Shaping a Minibinder for the Face of a Cupin

The binder covers a stretch of beta strands on a bacterial cupin domain-containing protein, a surface rich in leucine and valine, with polar and acidic residues in the strands and nearby loops. Every structure here, and every rise or fall in binding, is a computed estimate rather than a measurement.

The target: MNTFSEEISEGKLPKSDSAKEILSTGENLGLRIWRDEEPNTDKEPHKTEYETVGYVLKGKAELHLGDDVTELTPGDSYVVPKGVEHTYKILETFTAVEATSPPAHLQ

The starting minibinder, 75 residues long: MSEEEARRYLAGYREAEEEIRRLVEAGERELAEAFAQLLRTAIEYEIGEFDEEHREEAEEILDSVVELIDEILAQ

The binder's second helix lies across the strands, while its first reaches the loop around target N28. Residues belong to the binder unless marked as the target's. Each design is built on and compared with the current lead, at first the starting sequence.

Problem: What happens to binding with F35→A and E46→Q, both in the second helix?

Solution: It likely goes down. F35 rests on target L23, L31 and V97, and E46 sits near the like-charged target E51. The variant cannot be placed reliably. Alanine plausibly leaves a hydrophobic patch uncovered, though either substitution could contribute.

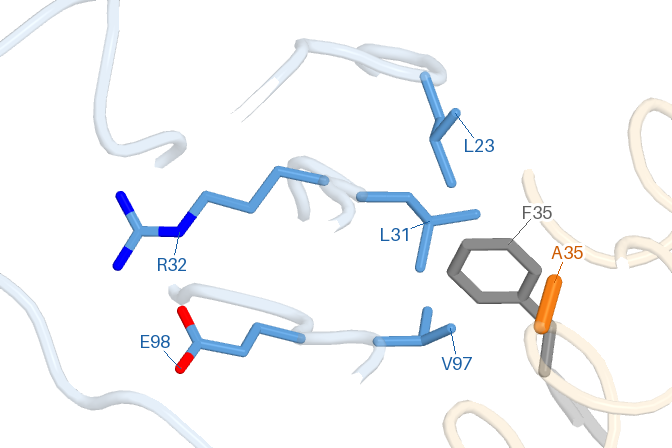
F35→A, old side chain gray and new orange, with target L23, L31 and V97 in blue. In every panel, a dashed line is a polar contact in that particular model; the text goes by what most predictions agree on, which may be fewer bonds.

Problem: How do F35→L and L38→Y change affinity for the target?

Solution: They probably lower it. L38 lies in the middle of the site, against target V53, G54, Y55, V97, E98 and A99. Tyrosine may crowd that spot and leucine may underfill the space of F35, but no dependable structure confirms either idea.

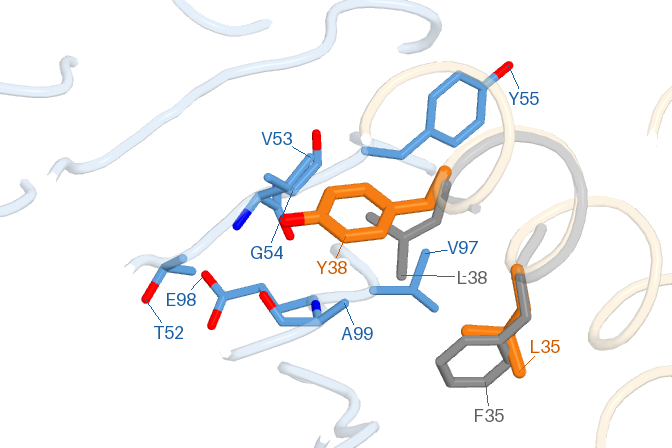
L38→Y and F35→L laid onto the earlier pose, with target V53, Y55, V97 and A99.

Problem: Where does E46→Q alone land relative to the current lead?

Solution: Below it, by prediction. Removing a negative charge beside target E51 ought to ease repulsion, yet the binder's position becomes uncertain. The contacts do not explain this loss.

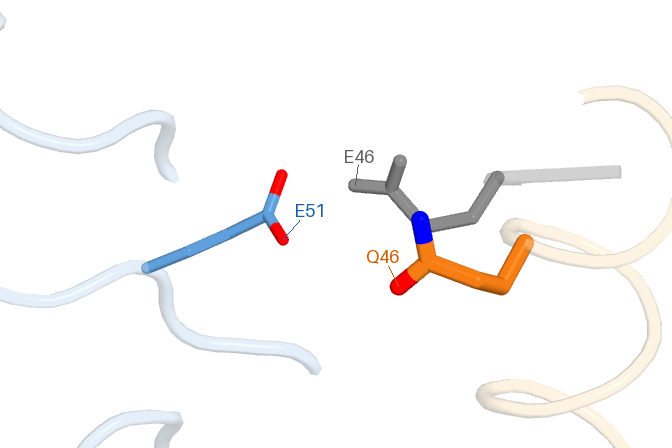
E46→Q beside target E51.

Problem: What do Y9→H and G12→V, in the first helix, do to the strength of the complex?

Solution: They are predicted to weaken it. Y9 hydrogen-bonds to target E51, and G12 just grazes target N28 and L29. No clear arrangement emerges afterward. Histidine may be too short for that bond, or valine too bulky beside the loop.

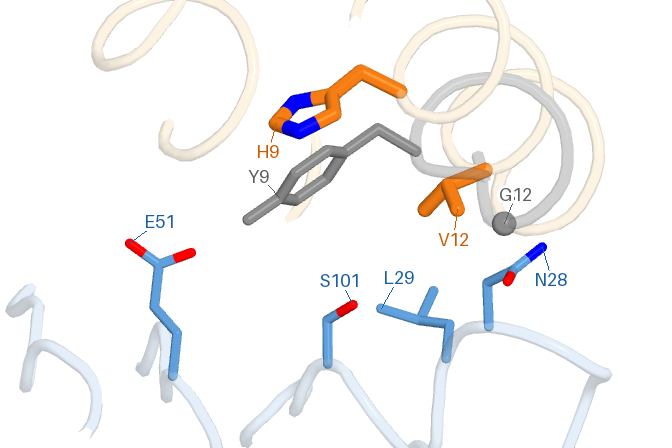
G12→V and Y9→H with target N28, L29, E51 and S101.

Problem: Could G12→Y and L38→F weaken the interaction?

Solution: Yes, they likely do. One ring replaces the glycine skimming the target loop, and another replaces the leucine seated on the strands. The model finds no settled fit, perhaps because one or both rings lack room.

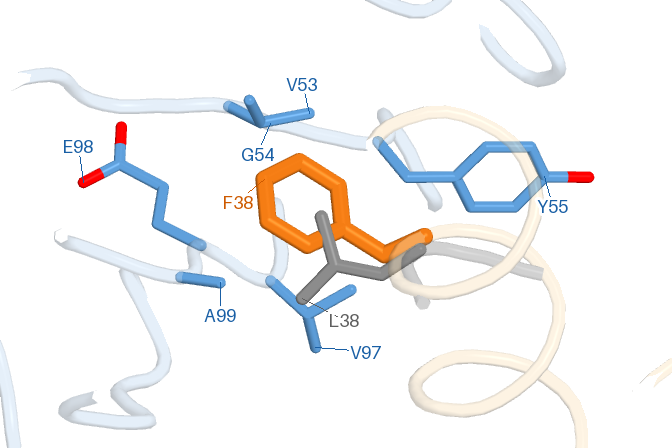
L38→F overlaid on the earlier pose, with target V53, Y55, V97 and A99.

Problem: What happens to binding with L38→K and Y45→M?

Solution: It likely drops, and the docking becomes uncertain. Lysine brings a charge to the nonpolar seat of L38, where shedding water would be costly. Methionine removes the ring lying against target E51 and V79. The two effects cannot be separated.

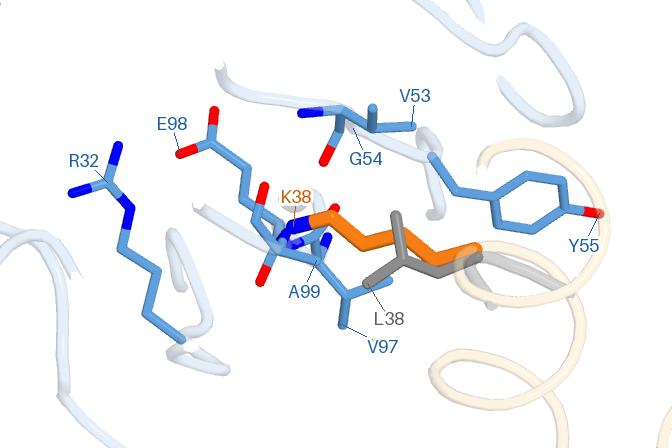
L38→K laid onto the earlier pose, with target V53, Y55 and V97.

Problem: How do T41→V and A42→L, in the second helix, change affinity?

Solution: They probably raise it greatly. T41 touches target V53 and S77, whereas V41 meets target Y55 and S77. L42 keeps alanine's contact with target V53 and also reaches target L29. Better hydrophobic coverage seems to outweigh two lost contacts, E19 with target S24 and Y45 with target E51. The pair shares the credit, and this design becomes the current lead.

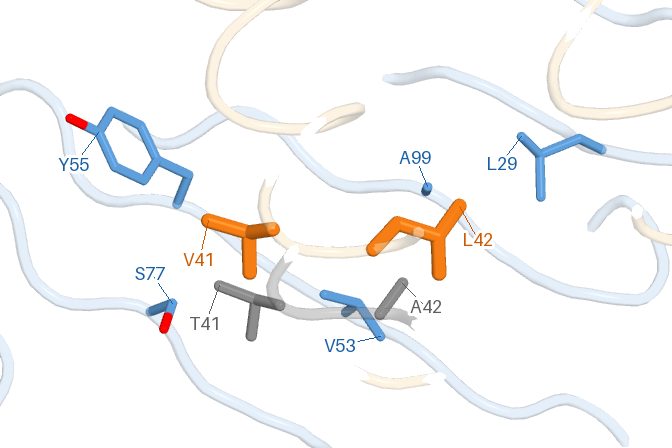
T41→V and A42→L with target L29, V53, Y55 and S77.

Problem: Where does V41→W land relative to the current lead?

Solution: Far below it, as modelled. Tryptophan leaves target Y55, picks up target V53 and V79, and adds a hydrogen bond to target S77. These contacts do not account for the drop, though so large a ring may keep the helix from seating well.

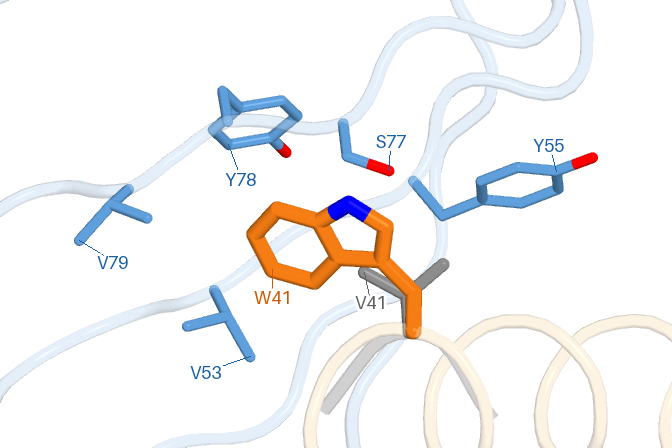
V41→W with target V53, Y55, S77 and V79.

Problem: What do E15→I and A26→G, in the first helix, do to the complex?

Solution: They are expected to weaken it sharply, leaving no trustworthy placement. E15 lies against target G26 and N28, hydrogen-bonding to target N28 and the backbone of target E27. Isoleucine's side chain cannot make those bonds. A26 has no lasting target contact, but glycine there could loosen the helix.

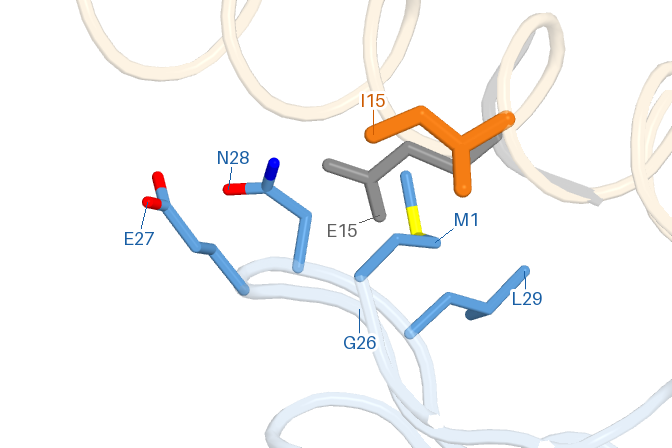
E15→I superimposed on the earlier pose, with target G26, E27 and N28.

Problem: Could R8→G and E15→L weaken the interaction?

Solution: Yes, likely by a lot. R8, in the first helix, only brushes target N28, while E15 bonds to that same loop. The variant's position is unresolved. Leucine's inability to accept hydrogen bonds is one possible cause, and the glycine is another.

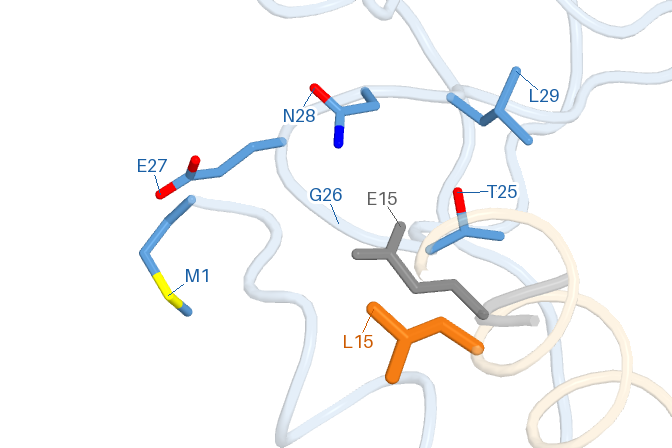
E15→L with target G26, E27 and N28.

Problem: What happens to binding with R8→G alone?

Solution: It likely falls steeply, so the previous loss cannot be pinned on E15→L. Arginine's glancing contact with target N28 gives way to a hydrogen bond from the G8 backbone, which hardly explains the result. Glycine's flexibility may destabilize the helix.

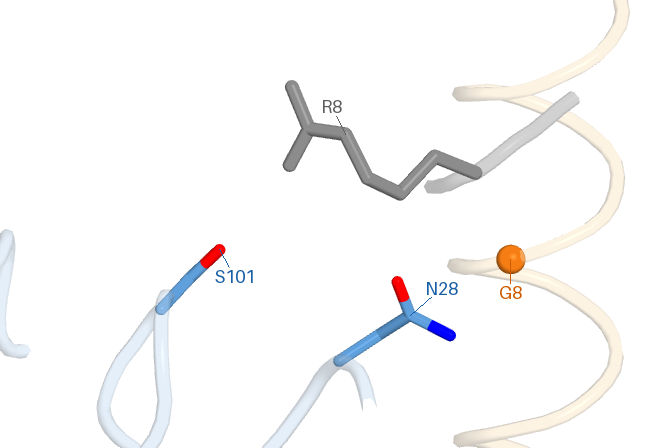
R8→G with target N28 and S101.

Problem: How does A34→V, in the second helix, change affinity?

Solution: It probably lowers it severely. A34 nestles against target L57 and V97, and with valine no convincing complex appears. The branched side chain may be too wide here, and it also suits a helix less well than alanine.

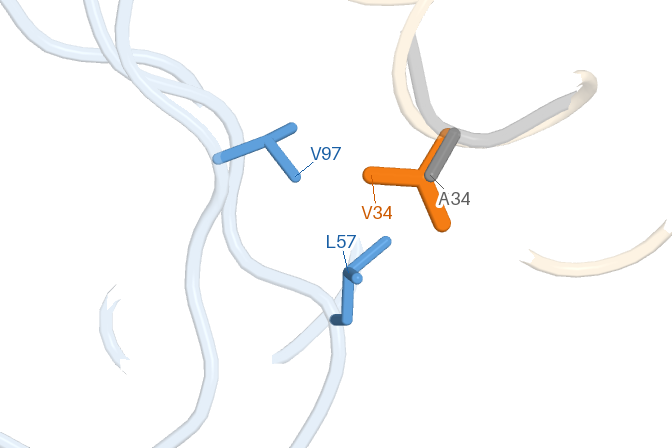
A34→V laid onto the earlier pose, with target L57 and V97.

Problem: Where does the design with L42→K and Y45→F land?

Solution: Far below the current lead in predicted binding, with no well-defined orientation. L42 covers target L29 and V53, and Y45 now lies on target V53 and V79. A charge among nonpolar side chains is the natural suspect, but the loss of tyrosine's hydroxyl may also matter.

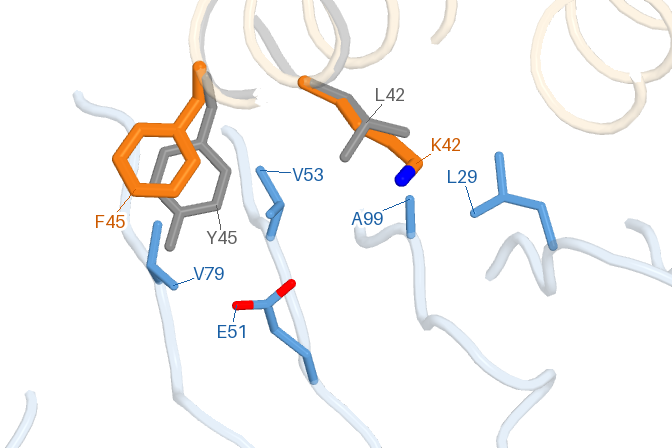
Y45→F and L42→K overlaid on the earlier pose, with target L29, E51, V53 and V79.

Problem: What does E49→R, in the second helix, do to the strength of the complex?

Solution: It should strengthen it. E49 has no steady partner on the target, but R49 forms a salt bridge with target E51, and Y45 regains contact with that residue. A long, positive side chain apparently suits this acidic spot. R49 joins V41 and L42 in the current lead.

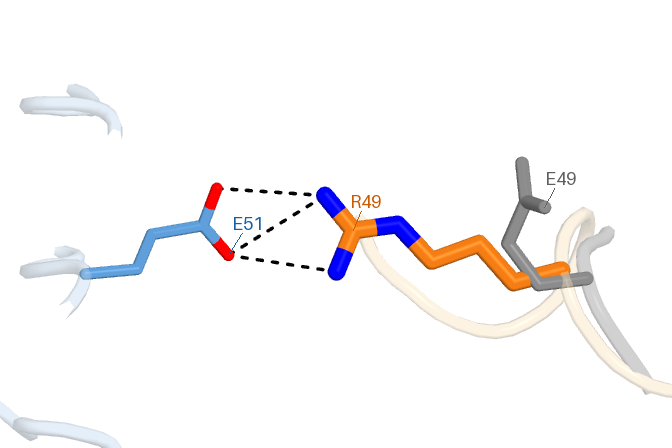
E49→R beside target E51.

Problem: Could F35→Y and R40→V weaken the interaction?

Solution: Yes, probably a great deal. F35 now contacts target I22, L31, R32 and V97. Tyrosine trades target I22 for target L23 and hydrogen-bonds to the backbone of target R32 and I33. Position 40 loses its faint touch on target Y55, and Y45 loses its bond to target E51 and its contact with target V53. Accommodating the hydroxyl may disturb the fit, or valine may weaken the helix.

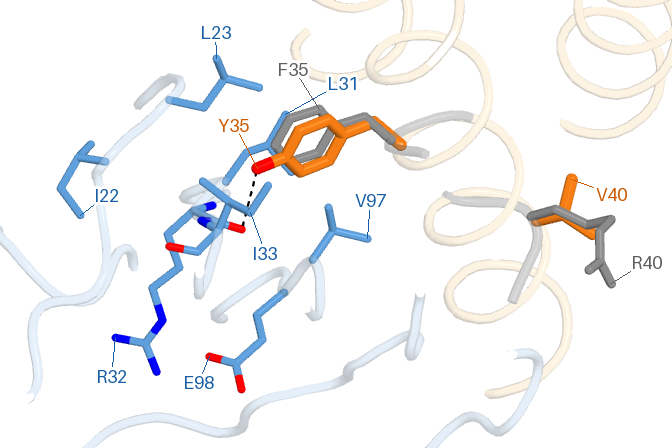
F35→Y and R40→V with target L23, L31, R32, I33 and V97.

Problem: What happens to binding with R8→Q and A34→M?

Solution: It likely goes far down, and the model cannot settle where the binder sits. Methionine, like valine, may overfill the space against target L57 and V97. Replacing R8 near target N28 has already proved costly once, however, so the blame stays open.

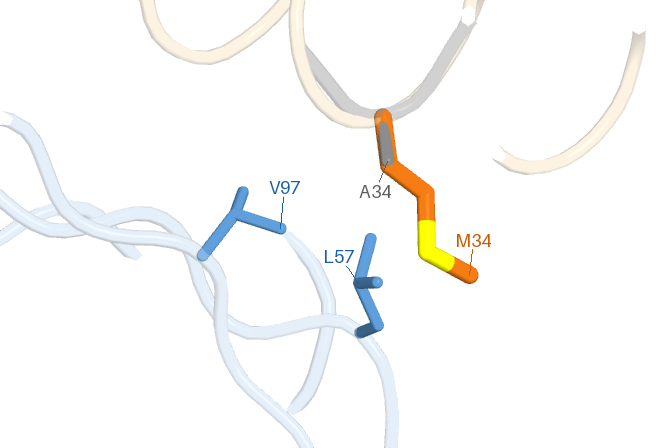
A34→M superimposed on the earlier pose, with target L57 and V97.

Problem: How do L38→A and E46→Q change affinity?

Solution: They probably raise it. Leucine's broad contact shrinks to a light touch on target V53, Y55 and V97, while Q46 replaces a like-charge pairing with hydrogen bonds to target E51 and S101. E15 gains contacts with target N28 and A16 meets target L31, though V41 and Y45 give up some of theirs. Since E46→Q alone hurts the starting design, its value may depend on the smaller residue at 38 or on the substitutions adopted since. Both changes enter the current lead.

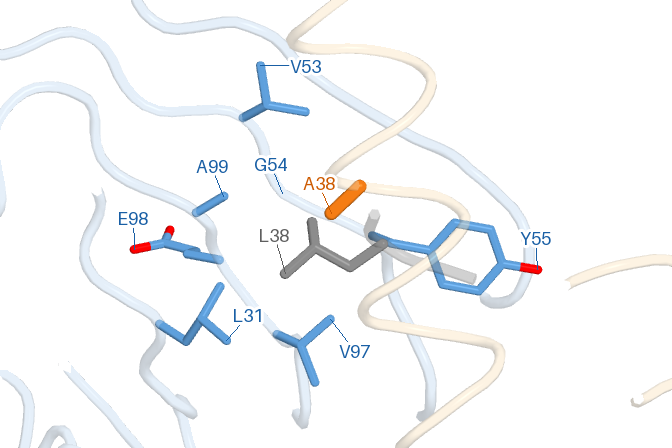
L38→A with target V53, Y55, V97 and A99.

Problem: Where does the design with E19→K and L31→S land?

Solution: Far below the current lead, as computed. E19, in the first helix, lies against target S24 and L31, whereas lysine meets target L23 and bonds to the backbone of target S24. Binder L31, in the second helix, rests on target I33, whereas serine bonds to target R35. The binder shifts, and E15 loses its bonds to the backbone of target E27 and N28. The new polar contacts seem a poor trade.

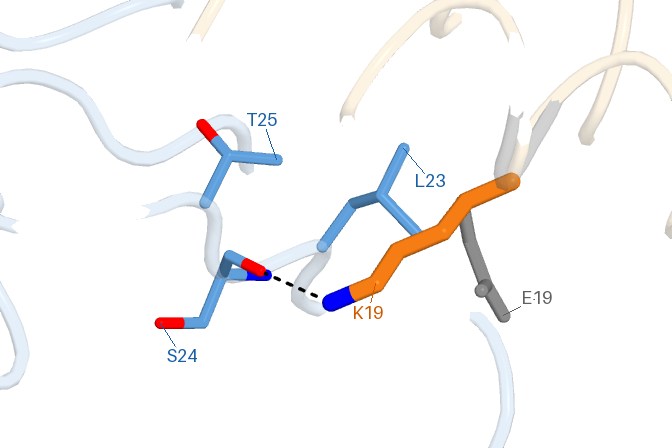
E19→K with target L23, S24 and T25, the old binder laid onto the new pose.

Problem: What do A38→K and Y45→W do to the complex?

Solution: They are predicted to weaken it greatly, and no reliable geometry results. Lysine again puts a charge over target V53, Y55 and V97, and tryptophan may be too large where Y45 meets target V79. Neither is tested alone.

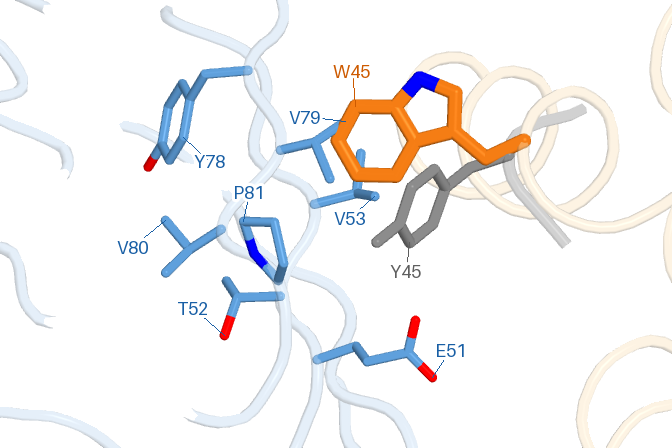
Y45→W laid onto the earlier pose, with target E51, V53, V79 and P81.

The best design overall carries L38→A, T41→V, A42→L, E46→Q and E49→R. It ranks far above the start in predicted binding, and its interface is modelled with confidence.

Its sequence: MSEEEARRYLAGYREAEEEIRRLVEAGERELAEAFAQALRVLIEYQIGRFDEEHREEAEEILDSVVELIDEILAQ

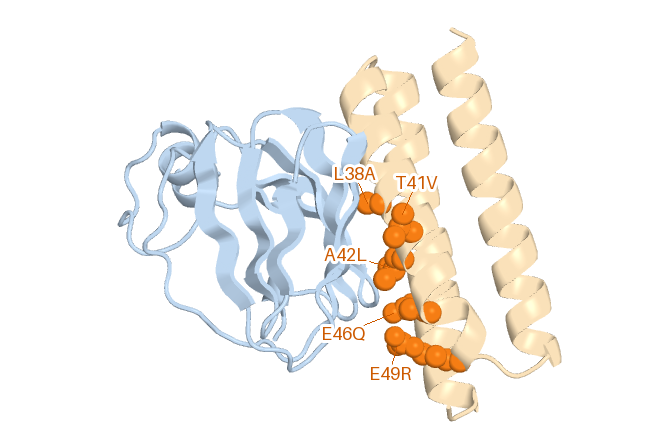
The final complex, target pale blue and binder pale orange, with side chains that differ from the start as orange spheres.

What, then, does this target want? Over the strands, the predictions favor nonpolar side chains of well-matched size: F35 on the patch around target L23, L31, I33 and V97, V41 on target V53, and L42 reaching target L29. Binder L31 on target I33 and Y45 on target V79 flank them. Alanine is favored at 34, and at 38 in the company of Q46.

Around that core, they favor polar partners: E15 bonding to the target loop at E27 and N28, Q46 to target E51 and S101, and R49 pairing with target E51. They disfavor glycine at 8, valine at 34 and tryptophan at 41. With less certainty, because the substitutions come in pairs, they also disfavor lysine at 38 or 42, aromatic rings at 38, nonpolar residues at 15, and the replacements tried for F35.